# Mutational analysis of a nanobody designed against an IS110 family transposase

The target was an IS110 family transposase from Bacillales, or possibly one domain of it.

Target sequence: MSKMLVGIDVSLRSHHVQCMDEAGRSLASFSVSNDQNGADTLIKRMLETSEKVNSHILQIGMEATSNLGWHLAHYLKDQLQGYEPKLKAQIYVLNARKVARFPNFNSYTTKKDA

Starting nanobody, numbered sequentially rather than by an antibody scheme: QVQLQESGGGLVQAGGSLRLSCAASERTSSFKPMGWFRQGPGKEREFAAAINLLLDRTYYADSVKGRFTISRDNDKNTVYLQMNSLKPDDTAVYYCAATRRLYLLDEIKASDFAYWGQGTQVTVSS

Folding the sequences together gives this model.
């Protein structure tokens, strides 16, 4: 039973999301809108991907450069708490130096210029 | 100001069928689980069926498995409970319920639901 890593590049219009295994191999990549419907789609896609690969631990990282990251992290924590202990979600709001823990997270940061 | 309105209750003979509807005043995508509880004469309110509207997963109490089917119509903001092979023991007031948080449906209690309808009576005669 492996961990699934989820990197989220948070922006004003949309979020780019990459789900990876512990080796950094991509499991899913998608974009969601920056609203509650987008956050719910993000939850659905993460849960579907974790079940497909039989993962019970999500490590979710996002950048701390705006209140958007903190708002999304809070929403995800609130929504996923009801799934414990079946699925454990670990949510990290990171600065740029720490995003290297999630492969390809730096490439998502450079896309914020759009 | 979330409103849930049940309809489709009534009197039916044993072995018959009814379909209950629960119309929501908001898009059903605003909720995570929606479902049905029922309260028979002299009994506590008990779980009957639920659907997780985010994940499209259904769950049923053992007493109704194979006879009841929960479904949704997003265009009408409505969740349905198709009840087949009805028994006198199915006689109850059926309540629609909803909440906005994810829960494990097989461990959800009535106290986990924030929004409730007024109820619709189902009576099954022998």
């Amino acid at each position: 039973m492996s961990k699934m890593l989820v990197g989220i590049d948070v922006s004003l219009r949309s979020h780019h999301v990459q789900c990876m295994d512990e080796a950094g191999r991509s499991l899913a990549s998608f974009s969601v809108s920056n609203d509650q419907n987008g956050a719910d789609t993000l939850i659905k896609r993460m849960l579907e991907t974790s079940e497909k690969v039989n993962s019970h631990i999500l490590q979710i990282g996002m950048e701390a450069t705006s209140n958007l990251g903190w708002h999304l992290a809070h929403y995800l924590k609130d929504q996923l708490q009801g799934y414990e202990p079946k699925l454990k979600a670990q949510i990290y709001v990171l600065n740029a130096r720490k995003v290297a823990r999630f492969p390809n997270f730096n490439s998502y940061t450079t896309k914020k210029d759009a | 100001q979330v409103q849930l309105q049940e309809s489709g209750g009534g009197l039916v003979q044993a072995g018959g069928s009814l379909r209950l509807s629960c119309a929501a005043s908001e898009r059903t995508s605003s909720f995570k689980p929606m479902g049905w509880f029922r309260q028979g004469p002299g009994k506590e309110r008990e779980f009957a069926a639920a659907i997780n509207l985010l994940l499209d997963r259904t769950y049923y109490a053992d007493s109704v498995k194979g006879r009841f089917t929960i479904s949704r119509d997003n265009d009408k903001n409505t969740v349905y409970l198709q009840m087949n092979s009805l028994k006198p023991d199915d006689t109850a007031v059926y309540y629609c319920a909803a909440t906005r948080r994810l829960y494990l449906l097989d461990e959800i209690k009535a106290s986990d639901f924030a929004y409730w309808g007024q109820g619709t009576q189902v009576t099954v005669s022998s």

All structures and outcomes reported here were computed, and none was confirmed by experiment.

## Round 1: K32N

In CDR1 of the starting design, K32 formed a salt bridge with target D40 and hydrogen bonds to target Y75 and Q79. With K32N, the nanobody was predicted to bind far worse, and the starting design remained the current lead. The variant could not be placed reliably on the target. Asparagine can form hydrogen bonds, but it is shorter than lysine and uncharged, so it probably could neither pair with the aspartate nor reach the other partners.

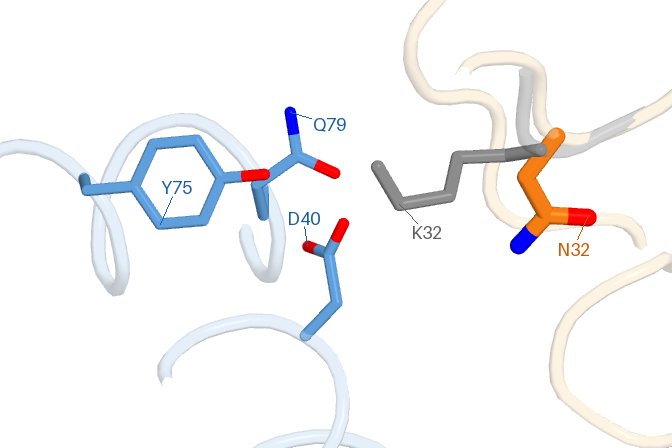
K32N laid onto the earlier design's pose near target D40, Y75 and Q79, with the old side chain in gray, the new one in orange and target residues in blue. Each close-up shows one of several predicted models, with close polar atoms joined by dashes; the description keeps to bonds found in a majority of the models.

## Round 2: L55F

The CDR2 residue L55 rested against K44 and L47 on a helical stretch of the target. The L55F variant was predicted to bind far worse than the current lead and was discarded. Its position on the target was uncertain, leaving no new contacts to interpret. Phenylalanine preserves hydrophobicity, but its broad, rigid ring may not have fitted the space that leucine occupied.

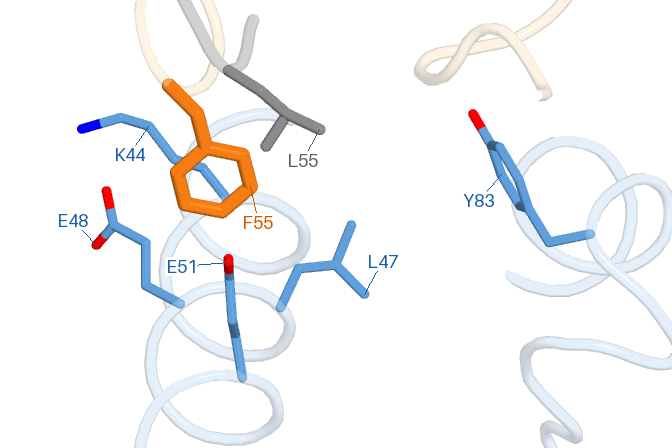
L55F with target K44, L47, E48, E51 and Y83.

## Round 3: L102F

L102F enlarged a CDR3 side chain that lay against the ring of target Y83. The resulting nanobody was predicted to bind worse, so the current lead was retained. No dependable model of the complex emerged. Although neighbouring aromatic rings can stack favourably, they need room and a suitable angle, which this site may not have offered.

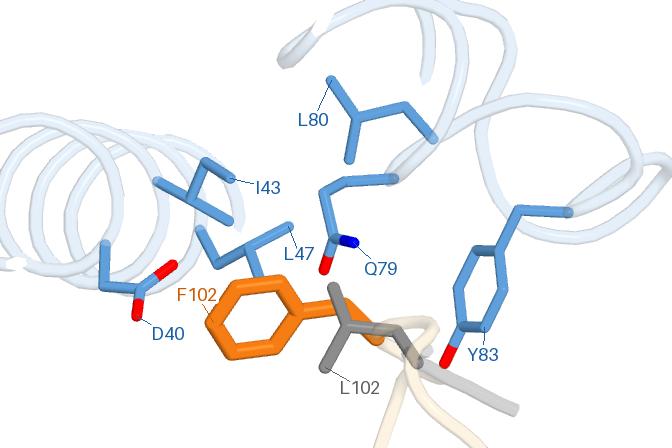
L102F with target I43, L47, Q79 and Y83 among the surrounding residues.

## Round 4: L55T

L55T placed a small, polar side chain where the nanobody's leucine had met target K44 and L47. This variant was predicted to bind far worse and was not kept. Its binding arrangement remained unresolved. Threonine probably covered less of the target leucine and of the lysine's hydrocarbon stem, while bringing a hydroxyl group into a largely nonpolar contact.

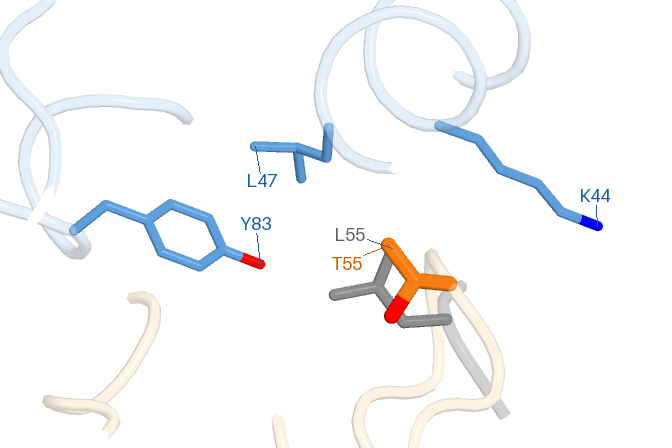
L55T beside target K44, L47 and Y83.

## Round 5: R27L+L102Y

This round combined R27L, at a CDR1 position with no consistent target contact, and L102Y, at the CDR3 position that touched target Y83. The pair was predicted to bind far worse than the current lead, and both mutations were dropped. The complex could not be modelled with confidence. Tyrosine may have been hard to accommodate, as phenylalanine seemed to be, but an indirect effect of R27L on CDR1 could not be excluded.

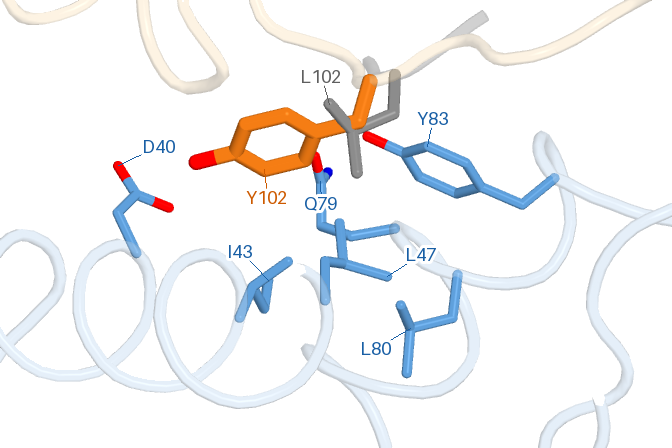
L102Y with nearby target residues, including I43, L47, Q79 and Y83.

## Round 6: L55V

L55V shortened the CDR2 side chain facing target K44 and L47 while keeping it aliphatic. The nanobody was predicted to bind far worse, leaving the current lead unchanged, and it had no well-defined position on the target. Valine resembles threonine in shape but lacks the hydroxyl, so polarity alone was unlikely to explain round 4. With phenylalanine also disfavoured, the site appeared to require the particular reach and shape of leucine.

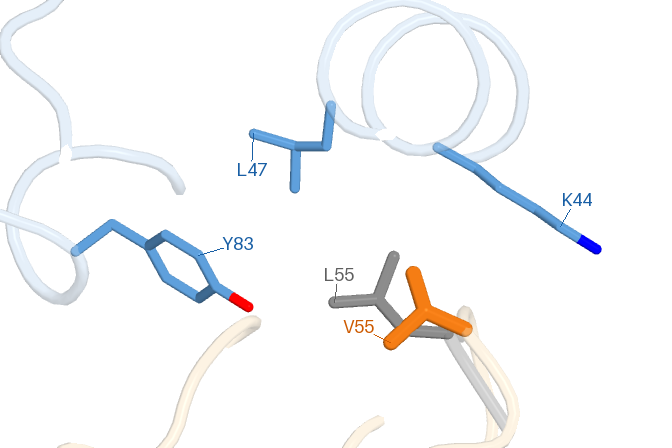
L55V laid onto the earlier design's pose, with target K44, L47 and Y83.

## Round 7: L104P+E107N

Both mutations in L104P+E107N fell in CDR3, where L104 leaned on target Y83 and the target loop residue K86, and E107 had no persistent partner. The double mutant was predicted to bind better and became the current lead, carrying both changes forward. P104 touched the same target residues as leucine had, and N107 still made no lasting contact, so the contacts did not explain the gain. Proline may have stiffened the loop in a suitable shape, or removing a negative charge may have helped. Neither mutation was tested alone.

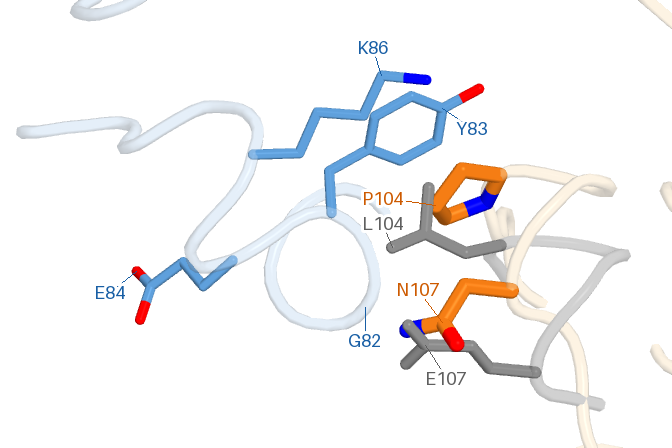
L104P+E107N with target G82, Y83, E84 and K86.

## Round 8: L102P+P104M

L102P+P104M moved the proline within CDR3, replacing the leucine that touched target Y83 and the proline that touched target Y83 and K86. Because the variant was predicted to bind far worse, the current lead stood. No trustworthy placement was obtained. Restricting the backbone at one position while freeing it at another may have reshaped the loop, although this round could not separate the two effects.

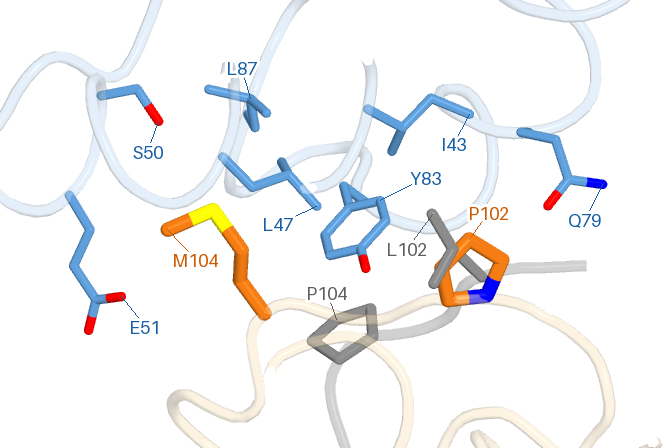
L102P+P104M with target residues including I43, L47, Q79 and Y83.

## Round 9: D106E

In the current lead, the CDR3 residue D106 formed a salt bridge with target K86. D106E, which lengthened the side chain by a methylene group, was predicted to bind better and was adopted into the current lead. E106 paired with the same lysine. The charge and partner were unchanged, so any advantage was presumably geometric, with the longer side chain reaching the target loop more comfortably.

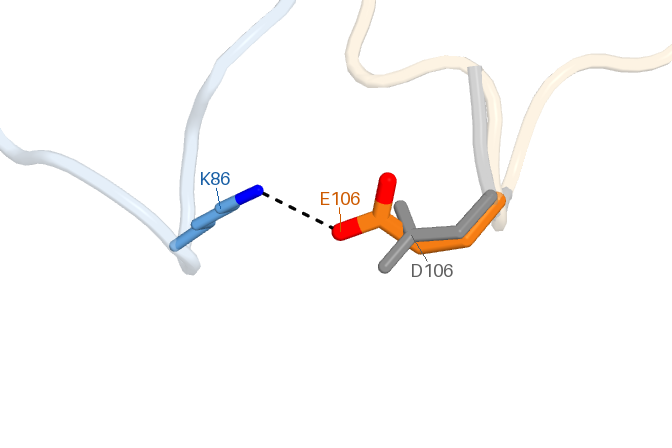
D106E and target K86.

## Round 10: P104R

P104R introduced a long, positively charged side chain where the nanobody's proline sat against target Y83 and K86. It was predicted to bind far worse than the current lead and was rejected. R104 still touched both residues, so lost partners did not account for the decline. Giving up proline's backbone constraint was a plausible cause, possibly compounded by repulsion from the target lysine.

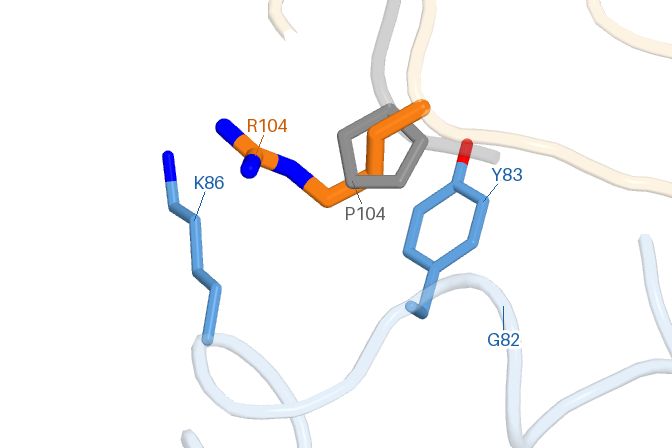
P104R with target G82, Y83 and K86.

## Round 11: D56Y+R100K

D56Y+R100K altered a CDR2 residue that only grazed target K44 and a CDR3 residue whose backbone hydrogen-bonded to target Q79. This combination was predicted to bind worse, and neither mutation was retained. Y56 found no stable partner, K100 preserved the backbone bond, and the nanobody's L54 gained contact with target I43. These changes offered no clear explanation. Removing a negative charge near target K44 may have mattered, but the contribution of each mutation remained unknown.

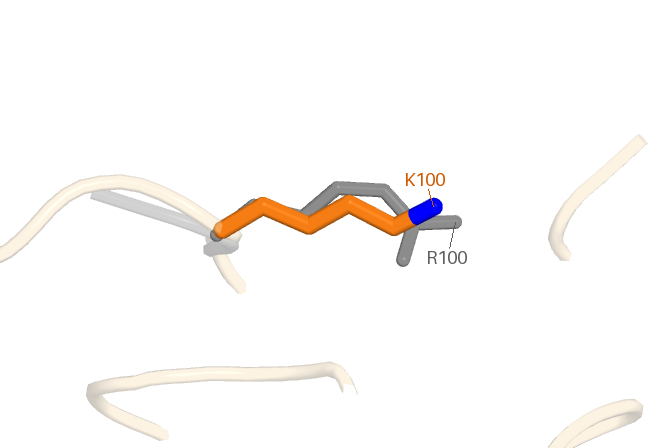
R100K, with no target residue close enough to be drawn.

## Round 12: P104M

P104M, this time alone, replaced the CDR3 proline adjoining target Y83 and K86. The variant was predicted to bind far worse, and the current lead kept its proline. M104 maintained contact with both residues, but the salt bridge from the nanobody's E106 to target K86 disappeared. Since methionine is neutral, charge repulsion could not be a general explanation for the losses at this position. More likely, proline held the loop in a conformation that suited neighbouring interactions.

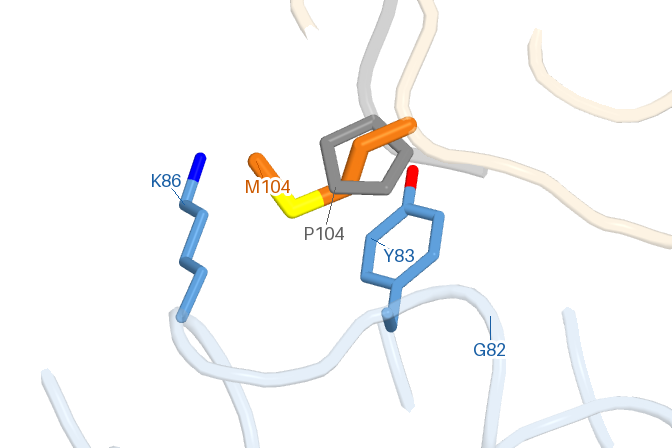
P104M with target G82, Y83 and K86.

## Round 13: L102M

L102M exchanged the branched CDR3 side chain resting on target Y83 for an unbranched one of similar volume. The nanobody was predicted to bind better, making this variant the current lead. M102 kept the contact with target Y83, extended to target I43, and formed a hydrogen bond between its backbone and that of target Q79. Methionine's length and flexibility probably let it settle into a hydrophobic space poorly suited to aromatic rings, drawing the backbones together.

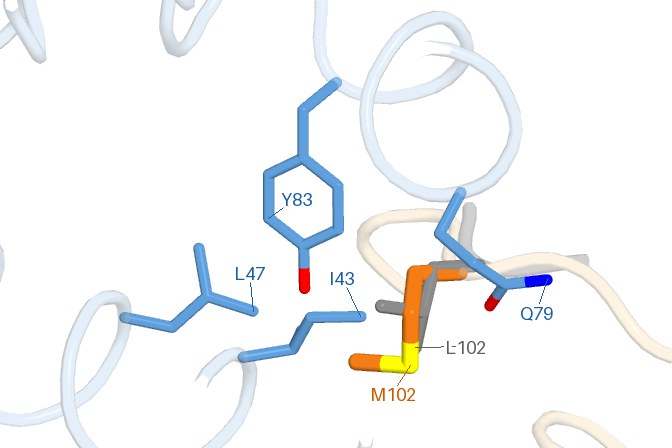
L102M with target I43, L47, Q79 and Y83.

## Round 14: R101F+P104D

R101F+P104D changed the CDR3 arginine that formed a salt bridge with target D78 and the proline that contacted target Y83 and K86. Together, the mutations gave a nanobody predicted to bind far worse, and they were set aside. Its orientation on the target was poorly determined. Phenylalanine could not replace the charge pairing, and aspartate lacked proline's constraining ring, so either or both could have been responsible.

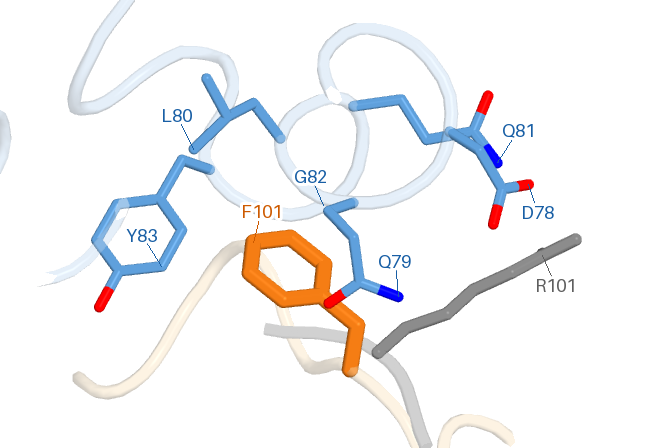
R101F laid onto the earlier design's pose, with target D78, Q79, Q81 and Y83 among the residues shown.

## Round 15: L54R+P104M

In L54R+P104M, the first mutation affected a CDR2 leucine nestled against target D40, I43 and K44, and the second affected the proline beside target Y83 and K86. The variant was predicted to bind far worse and did not displace the current lead. No convincing complex was produced. P104M alone had already caused a large predicted loss, so little could be concluded about R54, which might have been attracted by target D40 or repelled by target K44.

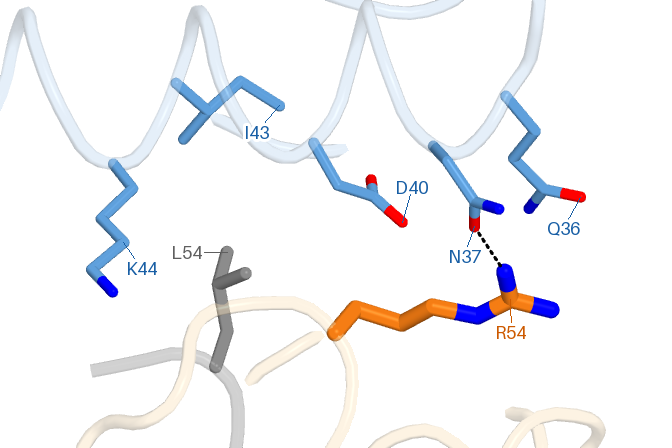
L54R with target Q36, N37, D40, I43 and K44.

## Round 16: L54F+Y103A

L54F+Y103A enlarged the CDR2 residue touching target D40, I43 and K44 and truncated the CDR3 tyrosine lying over target G82. This nanobody was predicted to bind far worse, and the current lead was kept. Its contacts could not be assigned reliably. Phenylalanine may have crowded the helix, while alanine probably left uncovered the flat surface that a glycine offers to an aromatic ring. The two effects were not separated.

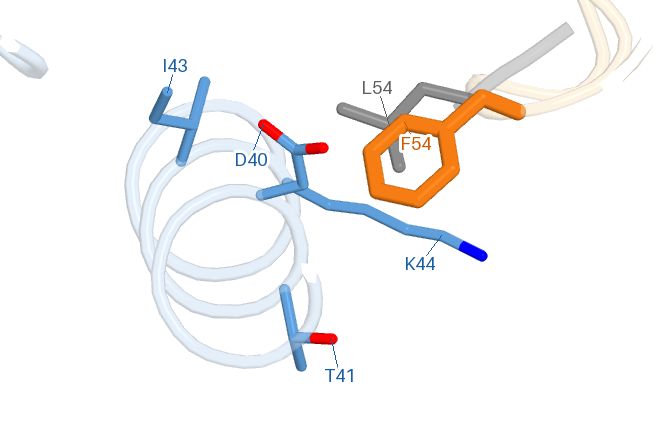
L54F with target D40, T41, I43 and K44.

## The resulting design and the preferences of the target

The best design overall came from round 13 and carried L102M+L104P+D106E+E107N, all in CDR3. It was predicted to bind far better than the starting nanobody, and its interface was modelled with confidence.

Final sequence: QVQLQESGGGLVQAGGSLRLSCAASERTSSFKPMGWFRQGPGKEREFAAAINLLLDRTYYADSVKGRFTISRDNDKNTVYLQMNSLKPDDTAVYYCAATRRMYPLENIKASDFAYWGQGTQVTVSS

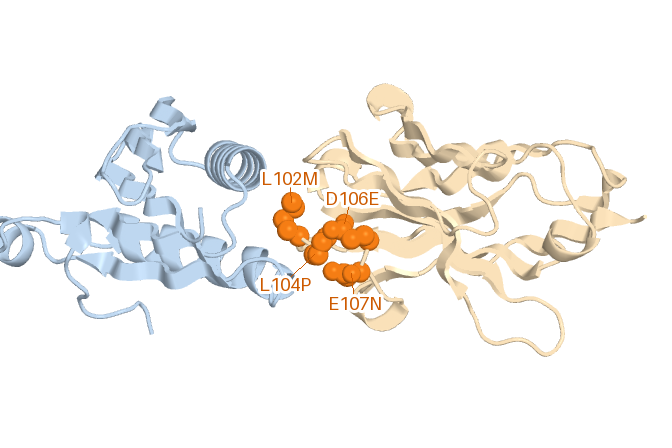
The whole final complex, with the target in pale blue, the nanobody in pale orange and the side chains that differ from the start as orange spheres.

The predictions favoured closely fitted hydrophobic side chains against this mostly helical surface. On the nanobody, these were leucine at 55 against target K44, flexible methionine at 102 against target I43 and Y83, and proline at 104 against target Y83 and K86. The nanobody's L54 and Y103 added packing against the target's D40, I43 and K44 patch and against target G82, respectively, although neither was mutated alone.

Complementary charges accompanied this packing. The predictions favoured lysine at nanobody position 32, facing target D40 and Y75, and glutamate over aspartate at 106, facing target K86. Salt bridges from nanobody R57 to target E51 and from nanobody R101 to target D78 also persisted, though their individual importance was not established. Target Q79 was engaged through the nanobody backbone at 100 and 102.

The changes to avoid, according to these predictions, were exchanging the nanobody's K32 for a short neutral residue, making L55 smaller or aromatic, placing a ring at 102, and replacing P104 once it was present.